# Nanobody mutations at the surface loops of a Verrucomicrobiota pyrophosphokinase

The target is 2-amino-4-hydroxy-6-hydroxymethyldihydropteridine pyrophosphokinase from Verrucomicrobiota, an enzyme of folate biosynthesis. The site consists mostly of loops, with short stretches of strand and helix.

Target sequence: MKVGIGVGTNQGKREEQIREALAFLKRLTEGEHFLCSSIWETEPVDCPIGSPPFLNCVVEIDTSLSSRSLLQRLQDFEISQGRLPLSEREKNGPRPIDLDILYYGSNIIVEPDLLIPHPRICQRRFVLGPLAEIRPELILPGYSKTIKSLLHELDKNNTRLDKTPEK

The starting binder is a 118-residue nanobody (VHH): EVQLVESGGGLVQPGGSLRLSCAASDYTIRFTVMGWYRQAPGKGREFVAAIIPGGAKVYADSVKGRFTISRDNSKNTVYLQMNSLRAEDTAVYYCAAADESQSRLAYWGQGTQVTVSS

This is the structural model for those sequences.
């Protein structure tokens, strides 16, 4: 099953956290299939005042894990990297690493605690931009346009997001 | 505050039709997953239908071909057209919407009663 995963962080050692997440995802993929975008830097949106910029990338892996098992593995990794419940910290506190399932093969999943494809994917340039680097011709289940086309539509609405140069 | 308000429920004979509405406030339905669930007395909440931002529609097998979900972005409202109603469709119908975190249906309406009986 080809699975798209969004990787994001805006805390502390952001580059190190991305590197740890990519190493984890590379171990998680089955076989040699591992596509990874460049790293993008974006301004925080709908975040507490004073939040640092995000680093984002998108990865595609191949897995035989069910969508539920995959979600659990991603959540376990987030916890291992110091993610704390919001009730235990101030809202301005650290948010180390986020791993989001963007798509899971050609499946549409609507469960109270699992929504695939990710509901916001077409509104977020920090997702569509990186995804277009690795899968520009992908058509997500339930959509009629390619990732490249969706990105052009988003840019036509004048969303300005800075891109982190590749190293 | 996000609010979802269902309407359009009522009493209908088997084979009849109803149209449910879910009006959203403080929440833009265009860019998210919207869904309908139902709960019969003494049973758990059951998935009925959903519409995703790309426009695709998903239905439970028990309602496929009889129910149609749709969305009117100008009225910020989701609909469930229910045709060929059966007694087993009797339930409270709930509207649900995804939260900002993309991972769950966090917003739920109060529900509207649908009763199918002769």
């Amino acid at each position: 099953m080809k699975v798209g995963i969004g990787v994001g962080t805006n805390q502390g050692k952001r580059e190190e956290q991305i590197r740890e997440a990519l190493a984890f995802l590379k171990r998680l993929t089955e076989g040699e299939h591992f596509l990874c975008s460049s790293i993008w830097e974006t301004e925080p949106v709908d975040c507490p005042i004073g939040s640092p910029p995000f680093l984002n990338c998108v990865v595609e892996i191949d897995t035989s894990l069910s969508s539920r098992s995959l979600l659990q593995r991603l959540q376990d990794f987030e916890i291992s990297q110091g993610r704390l419940p919001l009730s235990e910290r101030e809202k301005n506190g650290p948010r180390p690493i986020d791993l989001d399932i963007l798509y899971y093969g050609s499946n549409i999943i609507v469960e109270p605690d699992l929504l695939i494809p990710h509901p916001r994917i077409c509104q977020r340039r920090f997702v569509l931009g990186p995804l277009a680097e690795i899968r520009p011709e992908l058509i997500l289940p339930g959509y009629s346009k390619t990732i490249k086309s969706l990105l052009h539509e988003l840019d036509k609405n004048n969303t300005r997001l800075d891109k982190t140069p590749e190293k | 505050e996000v609010q979802l308000v269902e309407s359009g429920g009522g009493l209908v004979q088997p084979g009849g039709s109803l149209r449910l509405s879910c009006a959203a406030s403080d929440y833009t339905i265009r860019f998210t997953v919207m869904g309908w669930y139902r709960q019969a007395p003494g049973k758990g909440r059951e998935f009925v239908a959903a519409i995703i931002p790309g426009g695709a529609k998903v239905y439970a097998d028990s309602v496929k071909g009889r129910f149609t979900i749709s969305r009117d972005n100008s009225k910020n409202t989701v609909y469930l057209q229910m045709n060929s109603l059966r007694a087993e469709d009797t339930a409270v119908y709930y509207c649900a919407a995804a939260d900002e975190s993309q991972s769950r249906l966090a917003y739920w309406g109060q529900g509207t009663q649908v009763t199918v009986s002769s």

All structures here are computed, so every effect on binding is a prediction rather than a measurement. Numbering is sequential along each chain and follows no antibody scheme.

At the start, the binder's CDR2 loop rests on target Ile108, Val110 and Gly142, while framework residues Tyr37 and Phe47 meet target Pro112 and Val110. CDR1 reaches target Arg120 and Gln123, and CDR3 runs along the target from Pro112 to Arg124. Each variant is made from the best design so far and compared with it.

## CDR3 and CDR1 around target Pro119 and Arg120

The first variant changes aspartate 99 to isoleucine and serine 103 to leucine, and its predicted grip is looser than before. Both original CDR3 residues only graze the target. Leu103 now lies against target His118 and Pro119, but Ile99 finds no lasting partner, and binder Val33 loses target Pro119. Neither mutation can be blamed alone, and both are dropped.

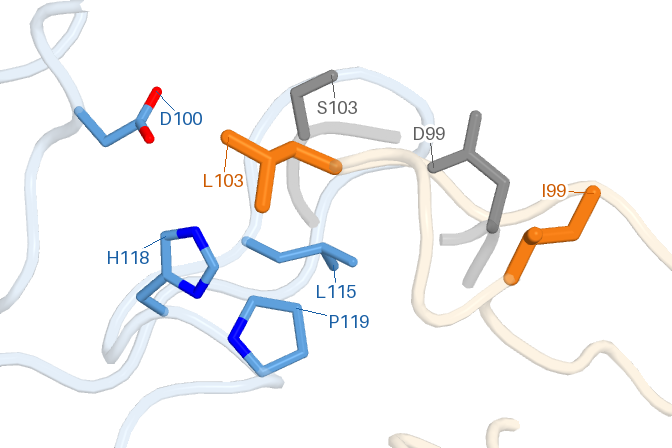
Serine 103 to leucine and aspartate 99 to isoleucine, with old side chains gray, new ones orange, and target Asp100, Leu115, His118 and Pro119 blue. Each close-up shows one of several predicted models, with close polar atoms joined by dashes; only those that persist from model to model count as bonds in the text.

With valine 33 to threonine and glutamate 100 to leucine, the binder is expected to bind more tightly. In CDR1, Thr33 keeps target Val110 but gives up Pro119. Binder Leu100 retains the backbone hydrogen bond to target Arg124 and adds packing against Arg120, whose long aliphatic stem may suit a leucine. The credit cannot be divided, and both mutations carry forward.

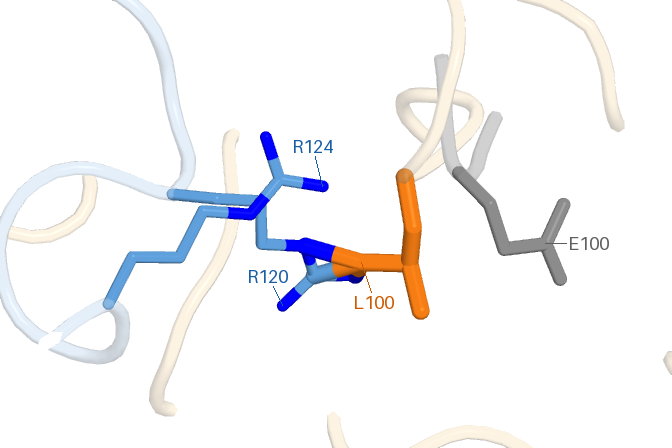
Glutamate 100 to leucine, with target Arg120 and Arg124.

Checked in silico, threonine 32 to isoleucine looks like a downgrade. Thr32 in CDR1 brushes target Pro119 and Arg120, whereas isoleucine holds no stable contact. A backbone hydrogen bond to target Arg120 also passes from binder Phe31 to Leu100, suggesting that the larger side chain shifts the loops.

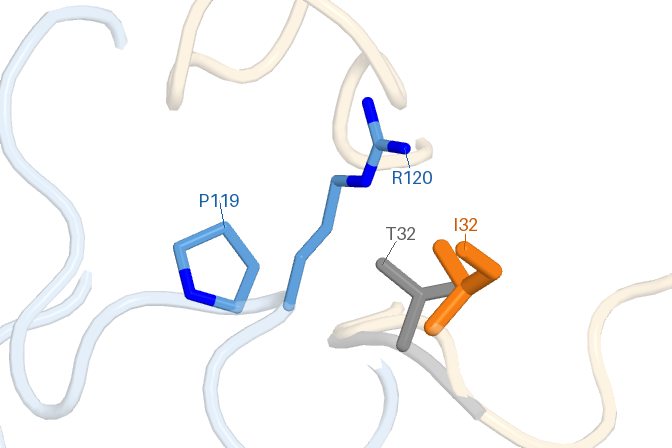
Threonine 32 to isoleucine, with target Pro119 and Arg120.

## CDR2, Tyr27 and the end of CDR3

Predicted affinity diminishes with isoleucine 52 to threonine. Ile52 in CDR2 sits against target Ile108 and Gly142, but threonine only just reaches Ile108. Binder Ala56 also loses target Gly142, although Thr33 gains target Leu115. A shorter, more polar side chain probably covers this hydrophobic patch less well.

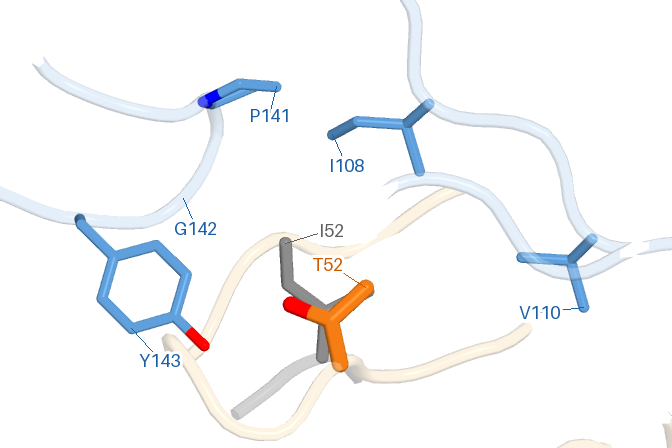
Isoleucine 52 to threonine, with target Ile108, Val110 and Gly142.

If alanine 50 to glutamate and glycine 54 to tyrosine are tested together, they should come out far behind the best design so far. Beforehand, binder Ala50 contacts target Val110, and Gly54 skims target Gly142 and Tyr143. The variant cannot be placed reliably, so its contacts are unknown. A buried charge or the loss of a flexible glycine could each be responsible.

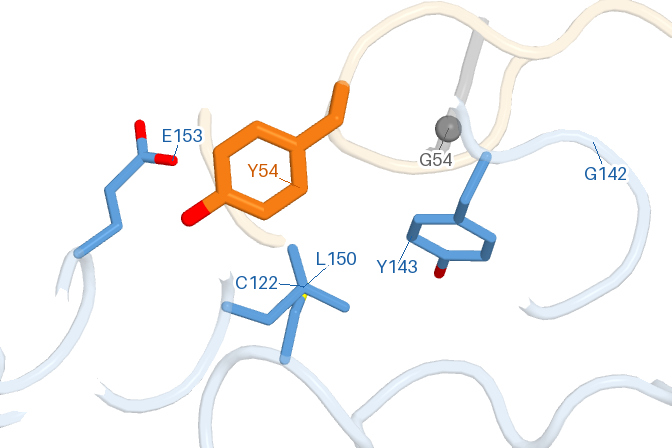
Glycine 54 to tyrosine, with target Cys122, Gly142 and Tyr143.

With arginine 104 to valine and leucine 105 to arginine, modelled binding deteriorates sharply. Binder Arg104 had leaned on target Asp113, while Leu105 had covered target Pro112 and Leu115 and shared a backbone hydrogen bond with Pro112. No dependable binding geometry emerges. Putting a charge in the leucine's nonpolar seat is a plausible cause, though the pair does not isolate it.

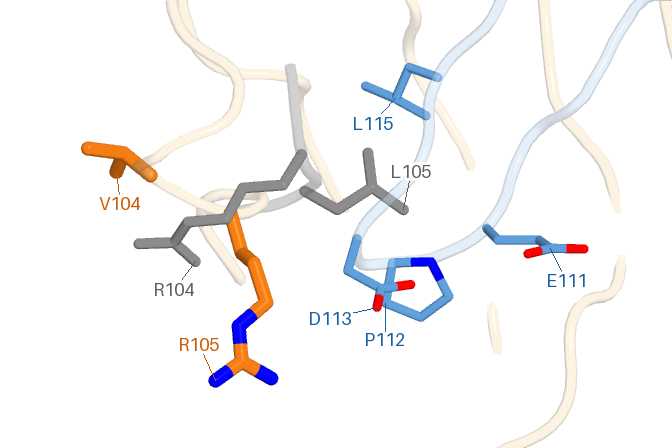
Leucine 105 to arginine and arginine 104 to valine, laid onto the earlier design's pose, with target Pro112, Asp113 and Leu115.

The variant combining tyrosine 27 to tryptophan with isoleucine 52 to tyrosine has a far looser predicted grip. Tyr27 in CDR1 had only a glancing contact with target Arg120, while Ile52 was seated on target Ile108 and Gly142. The new arrangement is uncertain, and either enlarged side chain might fit poorly.

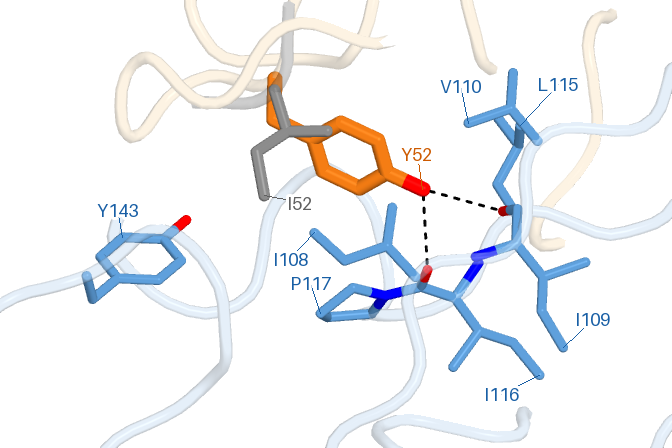
Isoleucine 52 to tyrosine, with target Ile108, Val110, Pro117 and Tyr143.

With isoleucine 52 to arginine alone, the binder is expected to bind much less tightly. This single mutation leaves the complex without a trustworthy model. The patch around target Ile108 and Gly142 seems ill suited to a long, charged side chain.

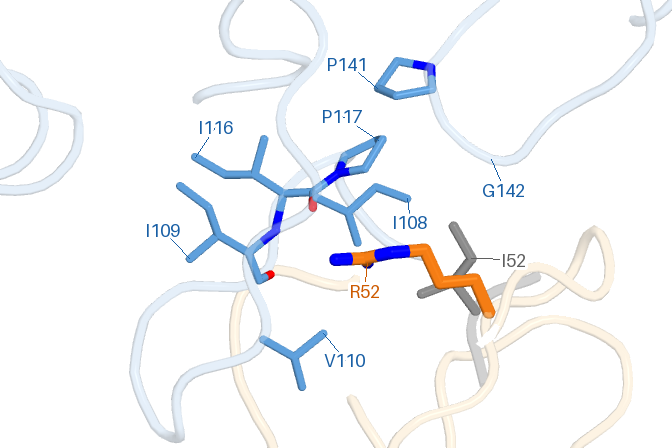
Isoleucine 52 to arginine, laid onto the earlier design's pose, with target Ile108, Val110 and Gly142.

In silico, tyrosine 27 to phenylalanine looks like a step down. Removing the hydroxyl ends the light contact with target Arg120. That group may be a useful polar partner for the arginine, but so faint a contact does not fully explain the loss.

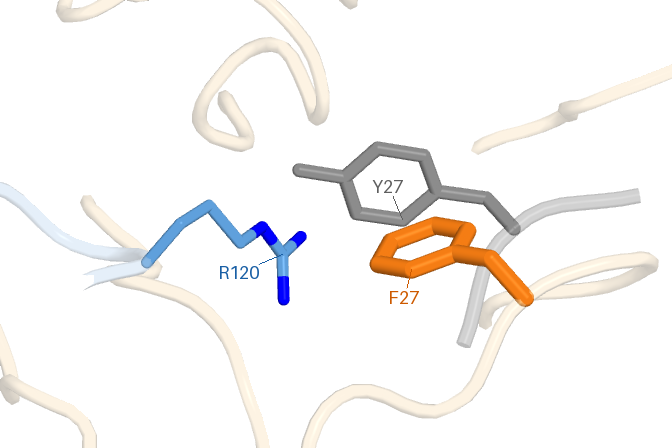
Tyrosine 27 to phenylalanine, with target Arg120.

Computed affinity falls steeply with isoleucine 52 to phenylalanine and leucine 105 to tyrosine. Rings replace the aliphatic side chains that met target Ile108 and Gly142 on one side and Pro112 and Leu115 on the other, and the binder's placement becomes unreliable. Shape may matter as well as hydrophobicity at either position. No mutation in this section is kept.

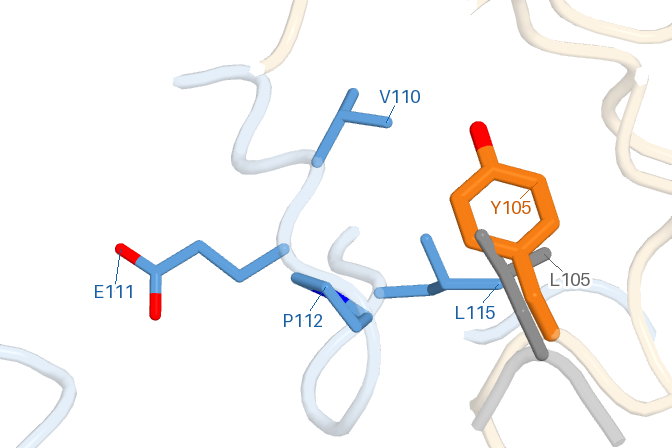
Leucine 105 to tyrosine, with target Val110, Pro112 and Leu115.

## The middle of CDR3 and the edge of CDR2

If serine 103 to alanine is tested, it should come out far ahead of the best design so far. In that design, binder Ser103 hydrogen bonds to target His118. Alanine instead nestles against target Leu115 and His118 and makes a backbone-to-backbone hydrogen bond with Leu115.

Hydrogen bonds also appear from binder Thr32 and Ala98 to target Arg120, and from binder Ala56 to target Gly142. In exchange, target Arg120 loses its bond with binder Phe31 and its packing with Leu100, and binder Thr33 leaves target Val110. A small nonpolar side chain probably lets the backbones approach and the whole interface resettle. The mutation carries forward.

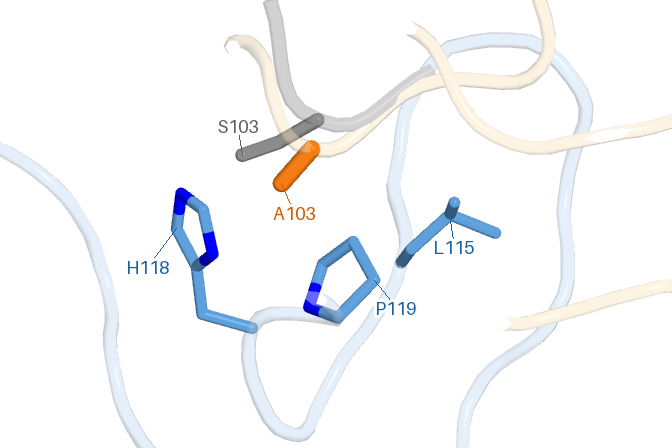
Serine 103 to alanine, with target Leu115, His118 and Pro119.

With lysine 57 to threonine, modelled binding holds steady. Neither residue at this CDR2 position makes a persistent contact with the target, and the lysine stays.

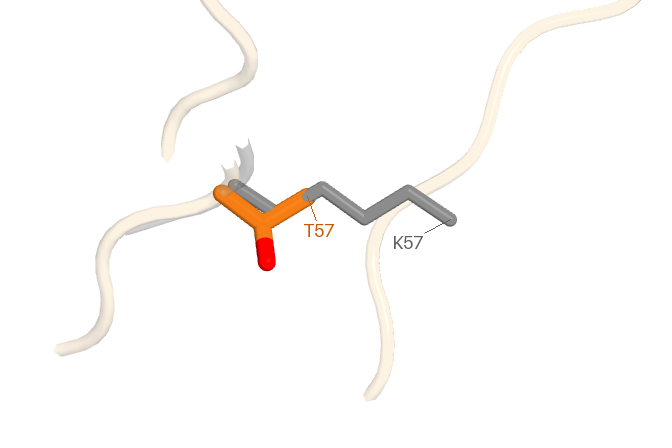
Lysine 57 to threonine, with no target residue close enough to be drawn.

Changing aspartate 99 to serine leaves the predicted grip about as tight as before. The backbone hydrogen bond to target Arg120 fades to a passing contact, apparently at little cost. The aspartate stays, although its charge seems dispensable.

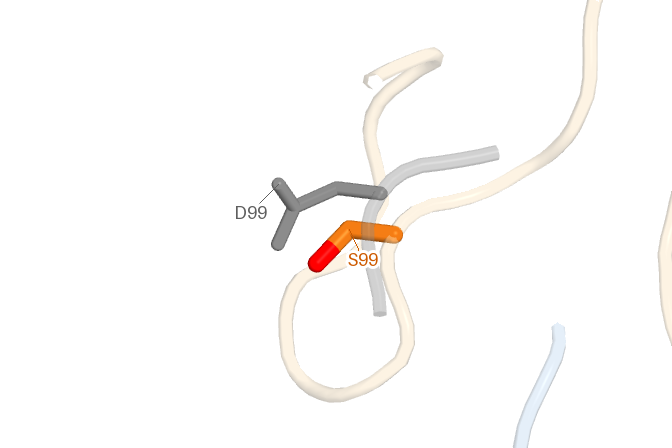
Aspartate 99 to serine, with no target residue near enough to appear.

With alanine 56 to glycine and aspartate 99 to serine together, the binder is expected to bind about as tightly. Gly56 loses packing against target Gly142 but keeps the backbone bond, and Ser99 here retains its bond to target Arg120, while binder Ala98 loses its own. New packing of binder Thr33 on target Val110 and of Ile52 on target Tyr143 may compensate. Neither mutation is adopted.

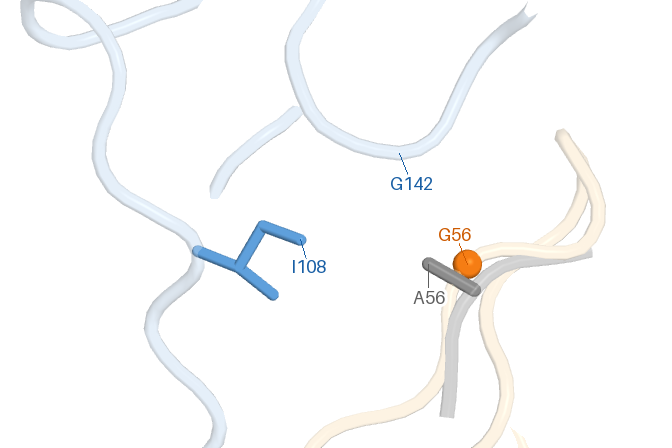
Alanine 56 to glycine in the paired variant, with target Ile108 and Gly142.

Checked computationally, alanine 103 to leucine looks like a major downgrade. Leucine reaches target His118 and Pro119 but forfeits both the packing and the backbone bond with Leu115. Binder Tyr27 and Thr32 lose their hydrogen bonds to target Arg120, and Tyr37 comes off target Pro112. Extra packing by binder Thr33 and Leu100 does not make up for this. The added bulk probably props CDR3 away from the target's strand.

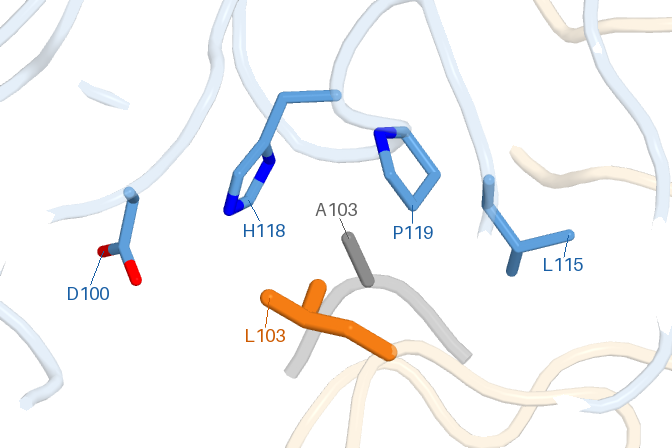
Alanine 103 to leucine, with target Asp100, Leu115, His118 and Pro119.

Predicted affinity is retained with alanine 56 to glycine alone. The backbone bond to target Gly142 survives without the methyl group. Binder Thr33 and Ile52 again pick up target Val110 and Tyr143, while Thr32 loses its bond to target Arg120. The backbone appears to matter most at position 56, and the alanine stays.

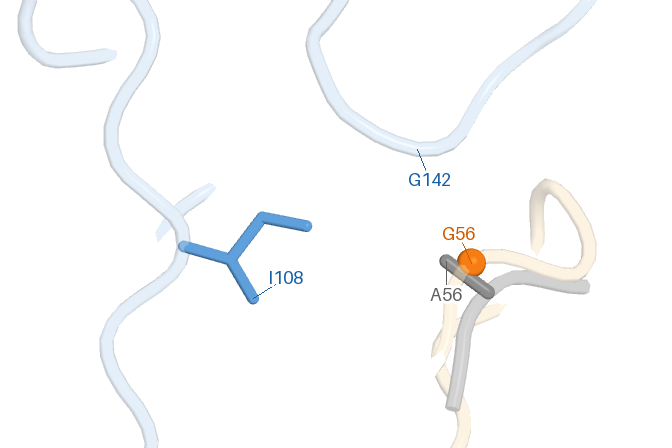
Alanine 56 to glycine alone, with target Ile108 and Gly142.

If serine 101 to glutamate and alanine 103 to tyrosine are tested together, they should fall far behind the best design so far. Binder position 101 trades its backbone bond with target Arg124 for a place near the like-charged target Asp46. Tyr103 lies against target Asp100 and His118 and loses Leu115. Binder Tyr27, Thr32 and Ala98 lose their bonds to target Arg120, though Leu100 regains contacts with target Arg120 and Arg124. Repulsion, bulk or both could be at work.

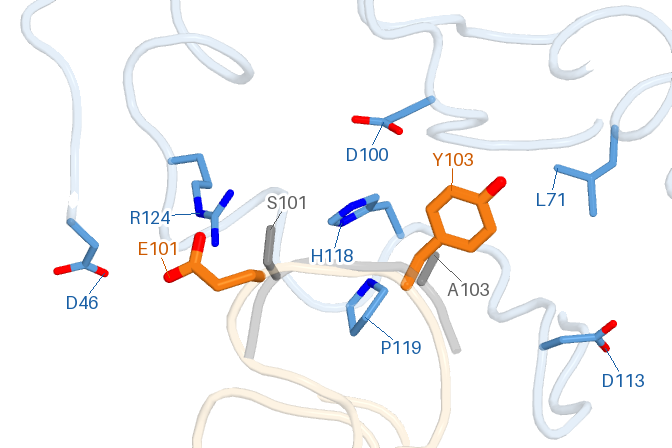
Alanine 103 to tyrosine and serine 101 to glutamate, with target Asp46, Asp100, His118 and Arg124.

With serine 101 to glutamate alone, modelled binding holds steady. Glutamate keeps the backbone bond to target Arg124 and adds a salt bridge with it, whose benefit may be cancelled by the cost of shedding water. The serine stays. This result points to Tyr103 as the main liability in the preceding pair.

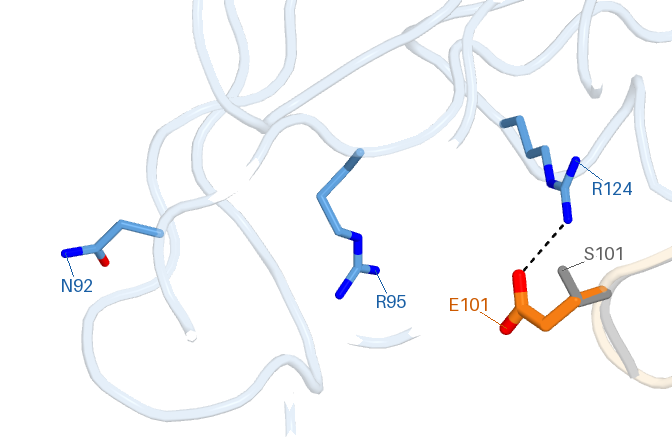
Serine 101 to glutamate, with target Asn92, Arg95 and Arg124.

## The whole interface

The best design overall carries valine 33 to threonine, glutamate 100 to leucine and serine 103 to alanine. It is predicted to bind far better than the starting nanobody, and its interface is modelled with confidence.

Final sequence: EVQLVESGGGLVQPGGSLRLSCAASDYTIRFTTMGWYRQAPGKGREFVAAIIPGGAKVYADSVKGRFTISRDNSKNTVYLQMNSLRAEDTAVYYCAAADLSQARLAYWGQGTQVTVSS

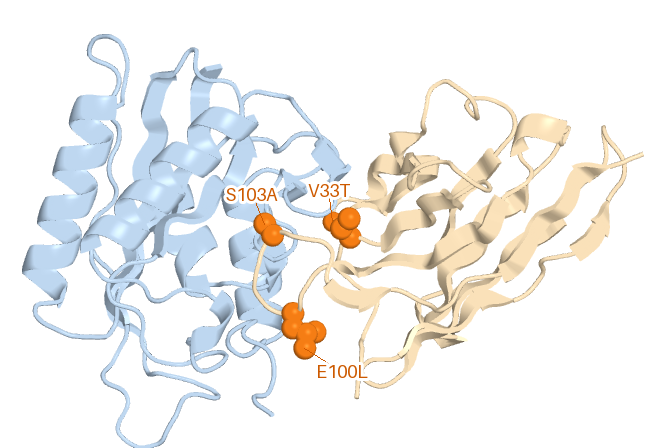
The final complex, with the target pale blue, the binder pale orange and the side chains that differ from the start as orange spheres.

The predictions favor a CDR3 that lies close enough to hydrogen bond through the backbone: binder Ala103 with target Leu115, Leu105 with target Pro112, and positions 98 to 101 with target Arg120 and Arg124. Position 103 does best small and nonpolar, with alanine well ahead of serine, leucine and, by inference, tyrosine. Binder Thr33 and Leu100 are favored as a pair.

Over target Ile108 and Val110, the models favor hydrophobic cover from binder Phe47, Ala50, Ile52 and Val58, and isoleucine leads every alternative tried at 52. Near target Arg120, they favor the hydroxyl-bearing Tyr27 and Thr32 of the binder over their nonpolar replacements. Binder positions 56, 57, 99 and 101 tolerate the substitutions tried, without predicted gain.

The predictions argue against bulk at binder position 103 and against polar or charged residues at 52. Aromatics at 52, glutamate at 50, and arginine or tyrosine at 105 also look risky, although that evidence comes only from paired mutations.